The target is the toxin CcdB from Pseudomonadota.

Target sequence: MARLDVYANPDGAGLLVDVQADLLSHLNTRLVVPLLPQSIAPMPAKTLNPCFNVAGETVVMITQFMAAVPTAILRDPVTSLRPHRDEITAALDFLIQGF

Starting nanobody, numbered sequentially along the chain: QVQLVESGGGVVQPGRSLRLSCAASGFTGLTILMGWYRQAPGKQRELVASINNFYDTLNYADSVKGRFTISRDNSKNTMYLQMNSLKPEDTAVYYCAKVVKEGAIRYREYWGQGTQVTVSS

Modelled complex:
């Protein structure tokens, strides 16, 4: 379990990306953001909702739907979005700070 | 019970118009997307038009831009697709769909049963 690991969503469509710092891995919750397949996702806002290719499918990061989940449900990551760290950080900064 | 019911399909000549309706009932979550999809024989289902309920914006497939108009009537929980200048390549089963946020990470897709649209001479 590491920041920017991606998981199947056990409770719905799409995937979850873990956006919580590794320093805070001892907590019993993680902050996640849904990644919805482009075919069922809303039209992405430029900076707020970046798109990525995961296992051959385009997904949209719906940053404004960020949620806390129990750490225990995040098992067996399917991939990592660490190569896209700067774009993800920009989306989170835009949500929280507006720039 | 959650339901999406399409109506308004039929057989028409090229150049004519049809209006599809999708009546929704039983939904209690936050709708984040609603739209029309179509599937022609031997092809994959494709997006035709959608309403982004989060930004309240519209999206259309390139093949239907300028001919089709999506709209909704929130007082009737009904979505519409006005299809003008119909072409034979518009022949397909048309489905209405919703994507609904029902919990913190619970996202569900709901689909209607489909209505046939046939455009032929």

None of these binders was made or assayed, and every structure and effect on binding is a computed prediction.

The first variant, R106Y, lies in the nanobody's CDR3, where R106 rests against target D11 and forms a salt bridge with it. The change is predicted to diminish binding, and the starting sequence remains the working design. The variant cannot be placed on the target with confidence, so there are no new contacts to read. A rigid aromatic ring may be a poor partner for the aspartate, which a flexible polar side chain can reach more easily.

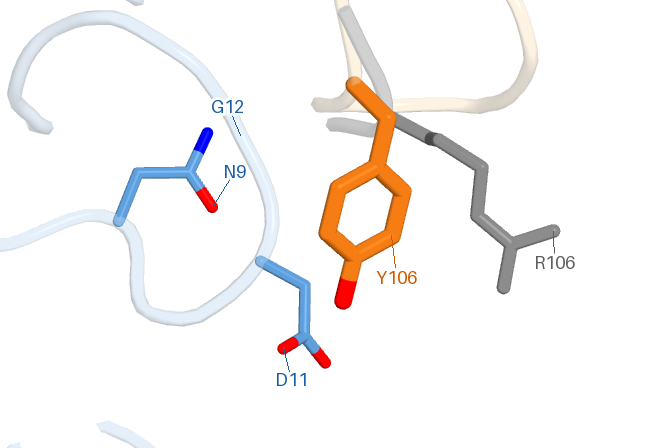
R106Y near target N9, D11 and G12, with the old side chain in gray, the new one in orange and target residues in blue. Each close-up shows one of several predicted models, with close polar atoms joined by dashes; only those that persist from model to model count as bonds in the text.

One position earlier in the loop is I105Y. Binder I105 makes a backbone hydrogen bond to target N9 and touches target D11, L16 and V69. This variant is expected to reduce affinity and is set aside. Again the modelled complex is too uncertain to interpret, though tyrosine may be too long and polar for a space lined by leucine and valine.

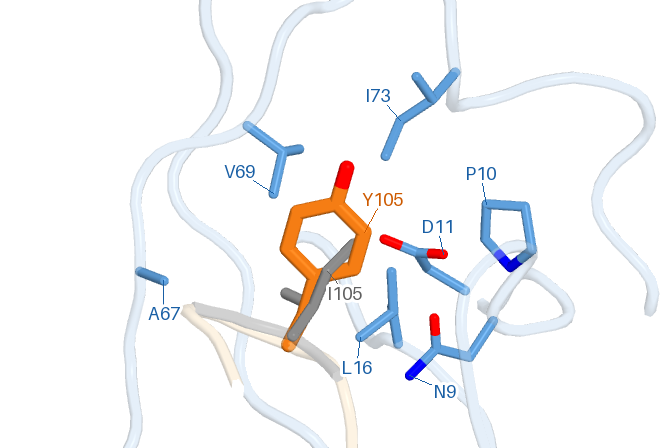
I105Y among target N9, P10, D11, L16, A67, V69 and I73.

R106Q replaces the arginine that pairs with target D11 with a neutral amide. It is predicted to improve binding and becomes the working design. Q106 stays against D11 and forms a hydrogen bond with it, while binder L30 gains contact with target F65. A positive charge is therefore not required at this position. Taken with the tyrosine result, this suggests that a slim, flexible hydrogen-bond donor suits the site.

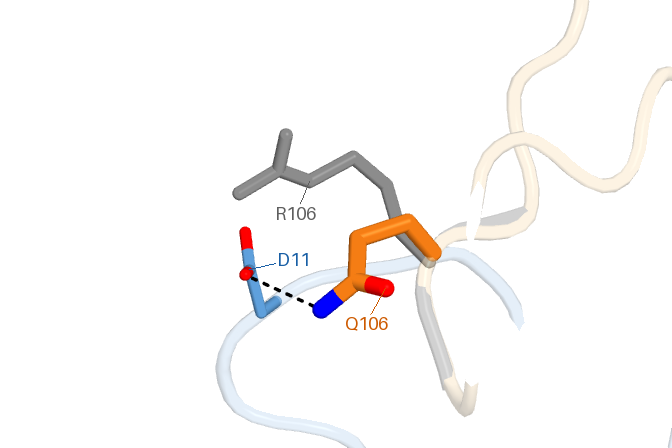
R106Q beside target D11.

The next variant is F54L+Y107H+E109V. In the working design, F54 of CDR2 touches target F65. In CDR3, Y107 makes a backbone-to-backbone hydrogen bond with target A13 and lies against target P34, L36 and F65, while E109 meets target I40. The combination scores above the working design, and all three changes are carried forward.

L54 keeps the contact with F65, and V109 the one with I40. H107 retains A13 and P34 but gives up L36 and F65. Elsewhere, binder Y55 gains hydrogen bonds to target N49 and Q64, and binder L33 loses touch with target I40. Valine seems a more natural neighbor for isoleucine than a charged glutamate is, but the gain cannot be assigned to any one change.

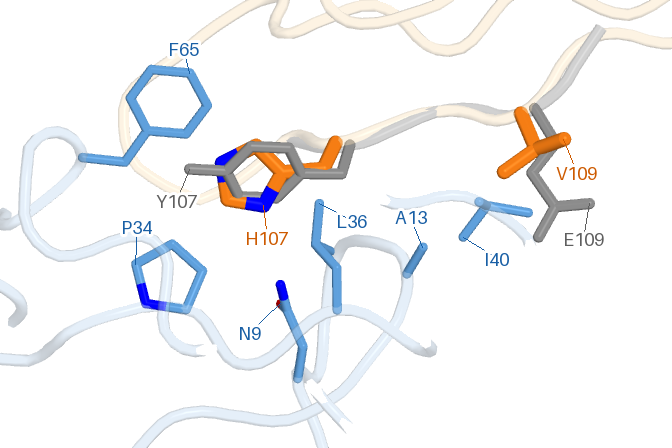
Y107H and E109V with target A13, P34, L36, I40 and F65.

H107V puts a short, branched side chain where the binder's histidine touches target P34 and bonds through its backbone to target A13. By the score it is inferior, so histidine stays. V107 keeps the backbone bond and trades P34 for target L36, and binder N59 picks up target M43. Along CDR3, however, I105 loses target P10, Q106 loses its hydrogen bond to target D11, and R108 loses its salt bridge to the same aspartate. Branching close to the backbone may change how the loop sits.

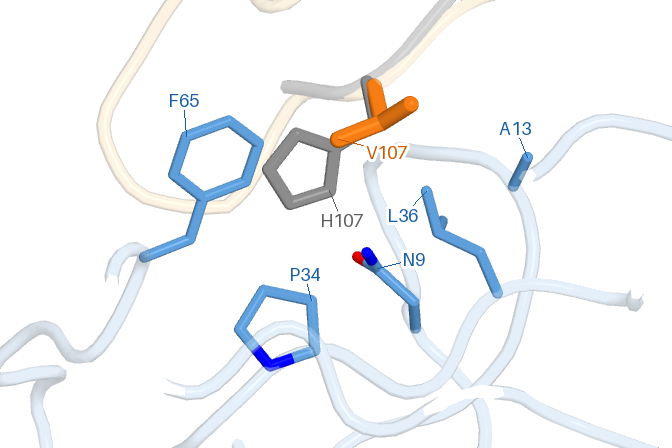
H107V with target N9, A13, P34, L36 and F65.

In CDR1, L33W enlarges a leucine that now touches target P42. Predicted binding is essentially unchanged, and the working design keeps its leucine. The tryptophan spreads across target A41, P42 and M43, while binder L30 loses target F65. The gain and the loss may offset each other, since a side chain that covers more surface can also disturb its neighbors.

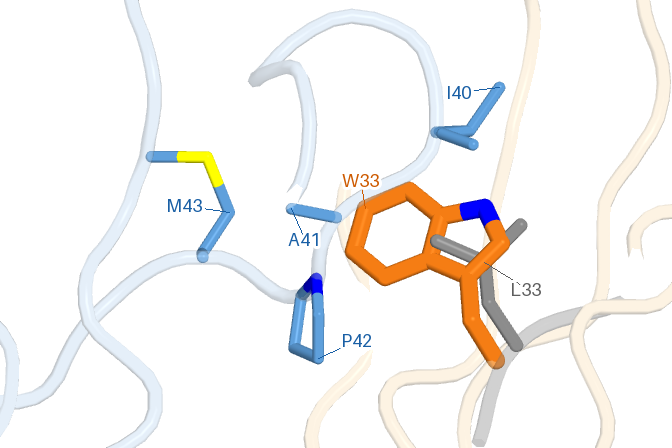
L33W against target I40, A41, P42 and M43.

V99E introduces an acid at the base of CDR3, where valine sits against target I40. It is predicted to impair binding severely and is dropped. No reliable arrangement of the complex emerges. A likely reason is that a carboxylate beside isoleucine must shed water without gaining a polar partner in return.

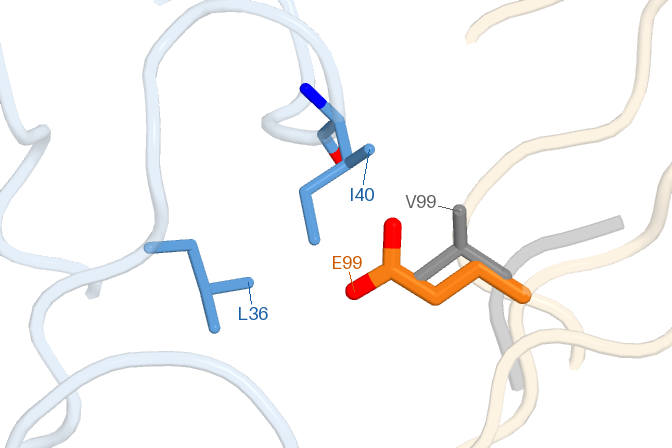
V99E near target L36 and I40.

V99A shortens the same valine next to target I40. This variant scores about level with the working design, which retains V99. Alanine only grazes I40, and binder H107 gains contact with target L36. Read together, the two substitutions suggest that position 99 tolerates a smaller nonpolar group far more readily than a longer, charged one.

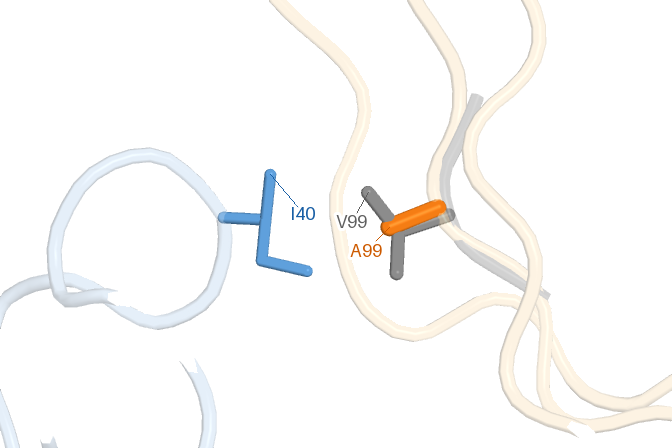
V99A beside target I40.

R108T alters a CDR3 arginine that lies along target D11, forming a salt bridge with its side chain and a hydrogen bond with its backbone. The change is expected to reduce affinity and is not kept. Threonine makes no lasting contact with the target. Binder Q106 also loses its hydrogen bond to D11, and binder I105 exchanges target P10 for D11. Arginine's reach and charge probably help hold this target loop in place for the neighboring residues. Thus two arginines that began with the same partner, at 106 and 108, need not be equally replaceable.

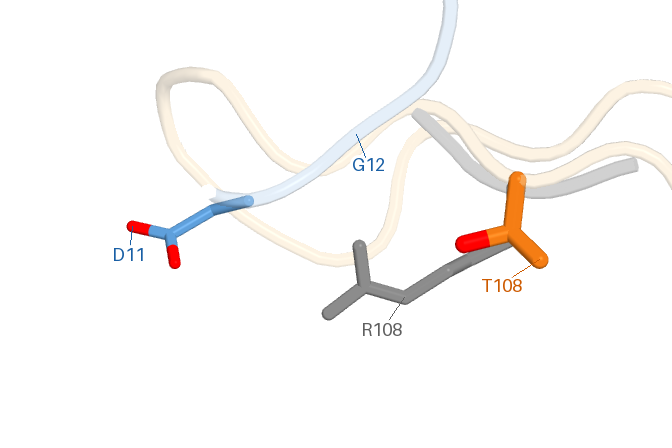
R108T near target D11 and G12.

L30R+K101R+I105V spans two loops. L30 in CDR1 and K101 in CDR3 both touch target F65, while I105 contacts target P10 and L16 and bonds through its backbone to target N9. The variant scores far below the working design, and none of its changes is retained.

R30 has no stable partner, whereas R101 still meets F65. V105 keeps the N9 bond and touches target L16, P34 and V69. Binder N59 gains target M43 and binder H107 gains target L36 and F65, but binder R108 loses its salt bridge and hydrogen bond to target D11. That loss is a plausible cause, although this variant alone cannot show which change is responsible.

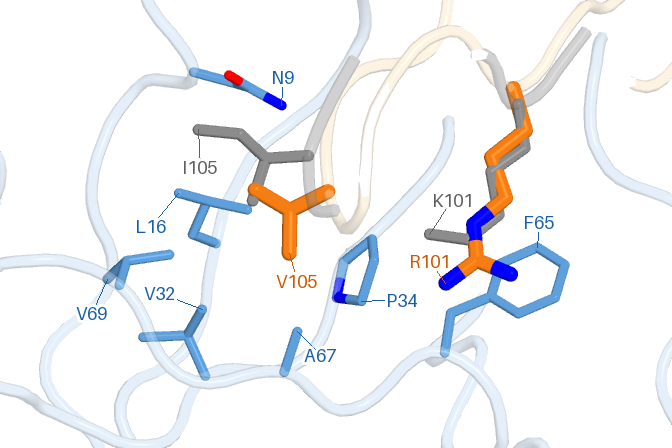
I105V and K101R with target N9, L16, P34, F65 and V69.

L33F places a phenyl ring at the CDR1 position where leucine touches target P42. The change is predicted to boost binding and joins the working design. F33 covers target A41, P42 and M43. In addition, the binder's framework residue L47 reaches P42, and its Y55 reaches target K46. Aromatic rings often sit well against proline and methionine. Tryptophan touched the same stretch without benefit, so that coverage alone does not explain the result. The smaller ring may fit with less disturbance to its surroundings.

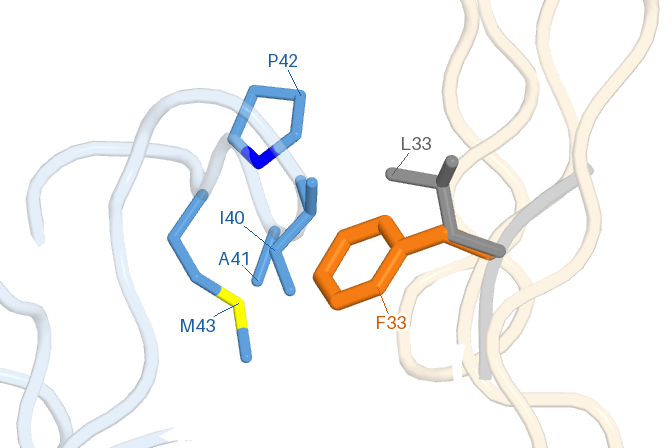
L33F against target I40, A41, P42 and M43.

In CDR2, T57D replaces a threonine that only brushes target P44. Expected affinity stays about the same, and threonine is retained. The aspartate makes fuller contact with P44, but proline offers no complementary charge or hydrogen-bond donor, which may be why the closer approach adds little.

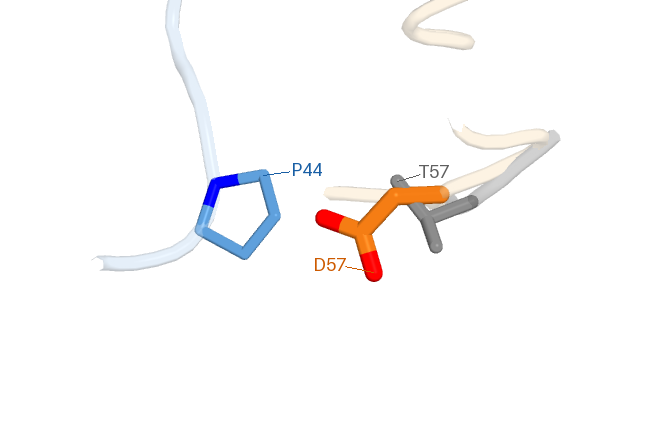
T57D beside target P44.

S50W+A104W+H107M combines a change in CDR2 with two in CDR3. Binder S50 makes only glancing contact with target P42, as does A104 with target F65 and A67. H107 has its backbone bond to target A13 and its contact with target P34. The set is predicted to diminish binding greatly and is discarded.

W50 settles against P42, but W104 still hardly engages the target. M107 keeps A13 and P34 and adds target L36 and F65. Binder I105 moves from target P10 to V69, and binder Q106 loses its hydrogen bond to target D11. The added bulk may displace CDR3, though the separate effects of the three changes cannot be resolved.

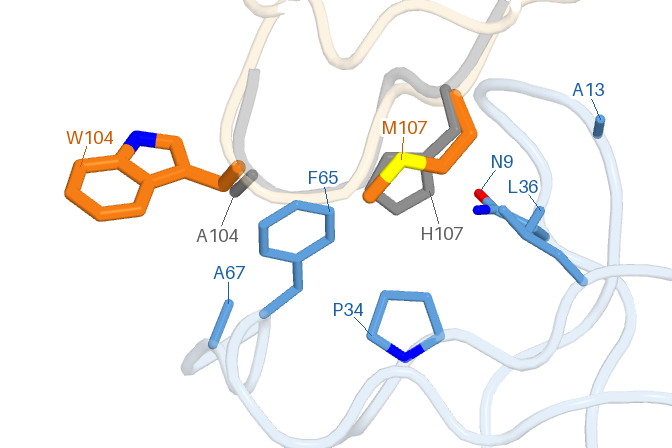
H107M and A104W with target A13, P34, L36, F65 and A67.

I105V now appears alone, removing one carbon from the binder isoleucine that touches target P10 and L16 and makes a backbone bond to target N9. It is far inferior by the score, and isoleucine stays. Valine keeps N9 and L16 but contacts target V69 in place of P10, and binder H107 gains target L36 and F65. Meanwhile, target D11 loses its hydrogen bonds from binder Q106 and R108, along with the R108 salt bridge.

The shorter side chain seems to let CDR3 slide toward the hydrophobic surface and away from D11. This change could by itself account for much of the decline with L30R+K101R+I105V. Since tyrosine also fared poorly, position 105 appears to need a close match in size and shape.

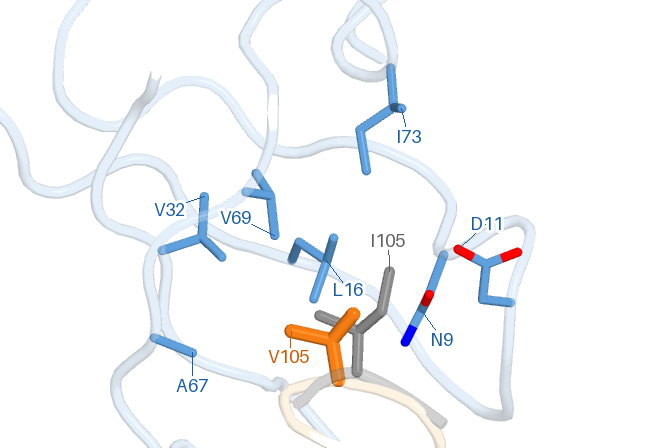
I105V among target N9, D11, L16, V32, A67, V69 and I73.

H107V returns, this time in the working design that carries F33. The binder's histidine still touches target P34 and shares a backbone bond with target A13. Here the change is expected to reduce affinity sharply, and it is again rejected. As before, valine keeps A13 and exchanges P34 for target L36.

The wider effects differ. Binder L30 loses target F65, binder L54 loses target M43, and the hydrogen bond from binder N52 moves from the backbone of target P42 to that of M43. Binder Y55 and I105 gain target A45 and V69, respectively. The exchange of P34 for L36 is common to both backgrounds, which suggests that valine seats the loop less well than histidine does.

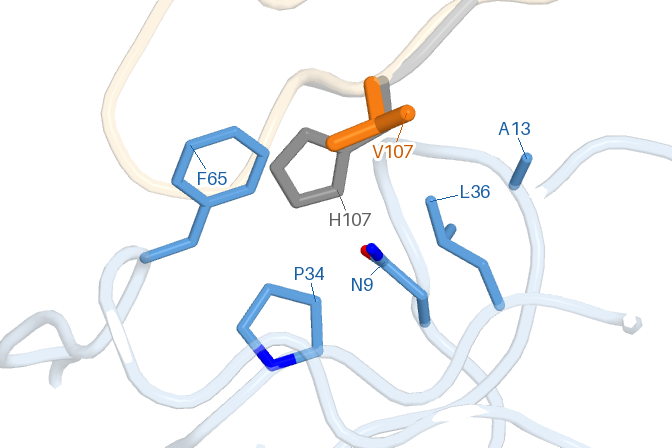
H107V in the F33 background, with target N9, A13, P34, L36 and F65.

V99L+K101M+I105V lies entirely within CDR3. V99 touches target I40, K101 touches target F65, and I105 meets target N9, P10 and L16. The variant is predicted to impair binding markedly, leaving the working design as it is. L99 and M101 keep their predecessors' partners, while V105 again swaps P10 for target V69. Binder Q106 loses its hydrogen bond to target D11, and binder L30 and L47 lose target F65 and P42, respectively. Because I105V alone produces a large drop, the result says little about the other two changes, except that they do not rescue it.

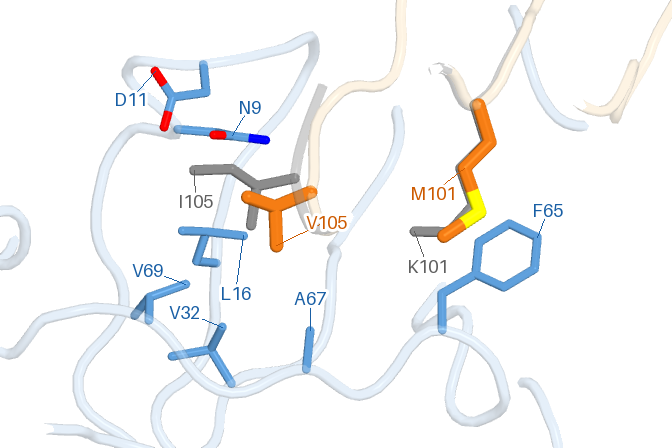
I105V and K101M with target N9, D11, L16, F65 and V69.

The best design of the series carries L33F+F54L+R106Q+Y107H+E109V. It scores far above the starting nanobody, and its interface is modelled with confidence.

Final sequence: QVQLVESGGGVVQPGRSLRLSCAASGFTGLTIFMGWYRQAPGKQRELVASINNLYDTLNYADSVKGRFTISRDNSKNTMYLQMNSLKPEDTAVYYCAKVVKEGAIQHRVYWGQGTQVTVSS

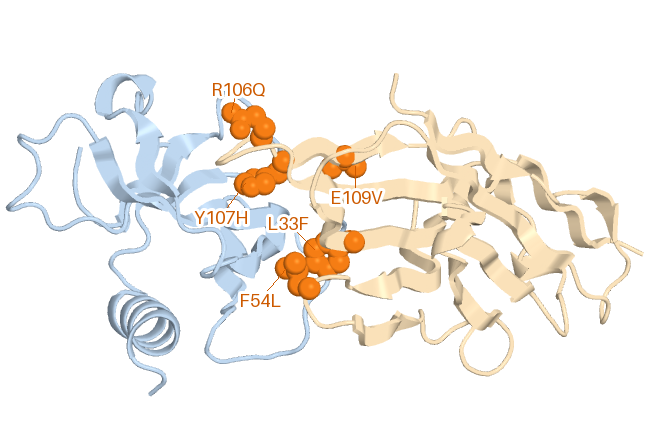
The whole final complex, with the target in pale blue, the binder in pale orange and the side chains that differ from the start as orange spheres.

Against CcdB, the predictions favor a CDR3 held closely against the target loop from N9 to A13. That means isoleucine at binder position 105 to fit against target P10 and L16, glutamine at 106 to hydrogen-bond with target D11, and arginine at 108 to supply the salt bridge. At 107 they favor histidine over valine, keeping contact with target P34 as well as the backbone bond to A13.

Along target residues 39 to 46, the favored contacts are mostly nonpolar. Binder F33 covers A41 to M43 with support from L47, and valines at binder positions 99 and 109 meet I40, with alanine tolerated at 99. Binder Y37 and N52 add hydrogen bonds to the backbone of this stretch, and Y55 bonds to target N49 and Q64. Target F65 is surrounded by binder L30, I32, L54 and K101.

The predictions argue against glutamate at binder position 99, tyrosine at 105 or 106, valine at 105 or 107, and a short, neutral residue such as threonine at 108. They favor added hydrophobic contact only where the polar bonds to target D11 survive.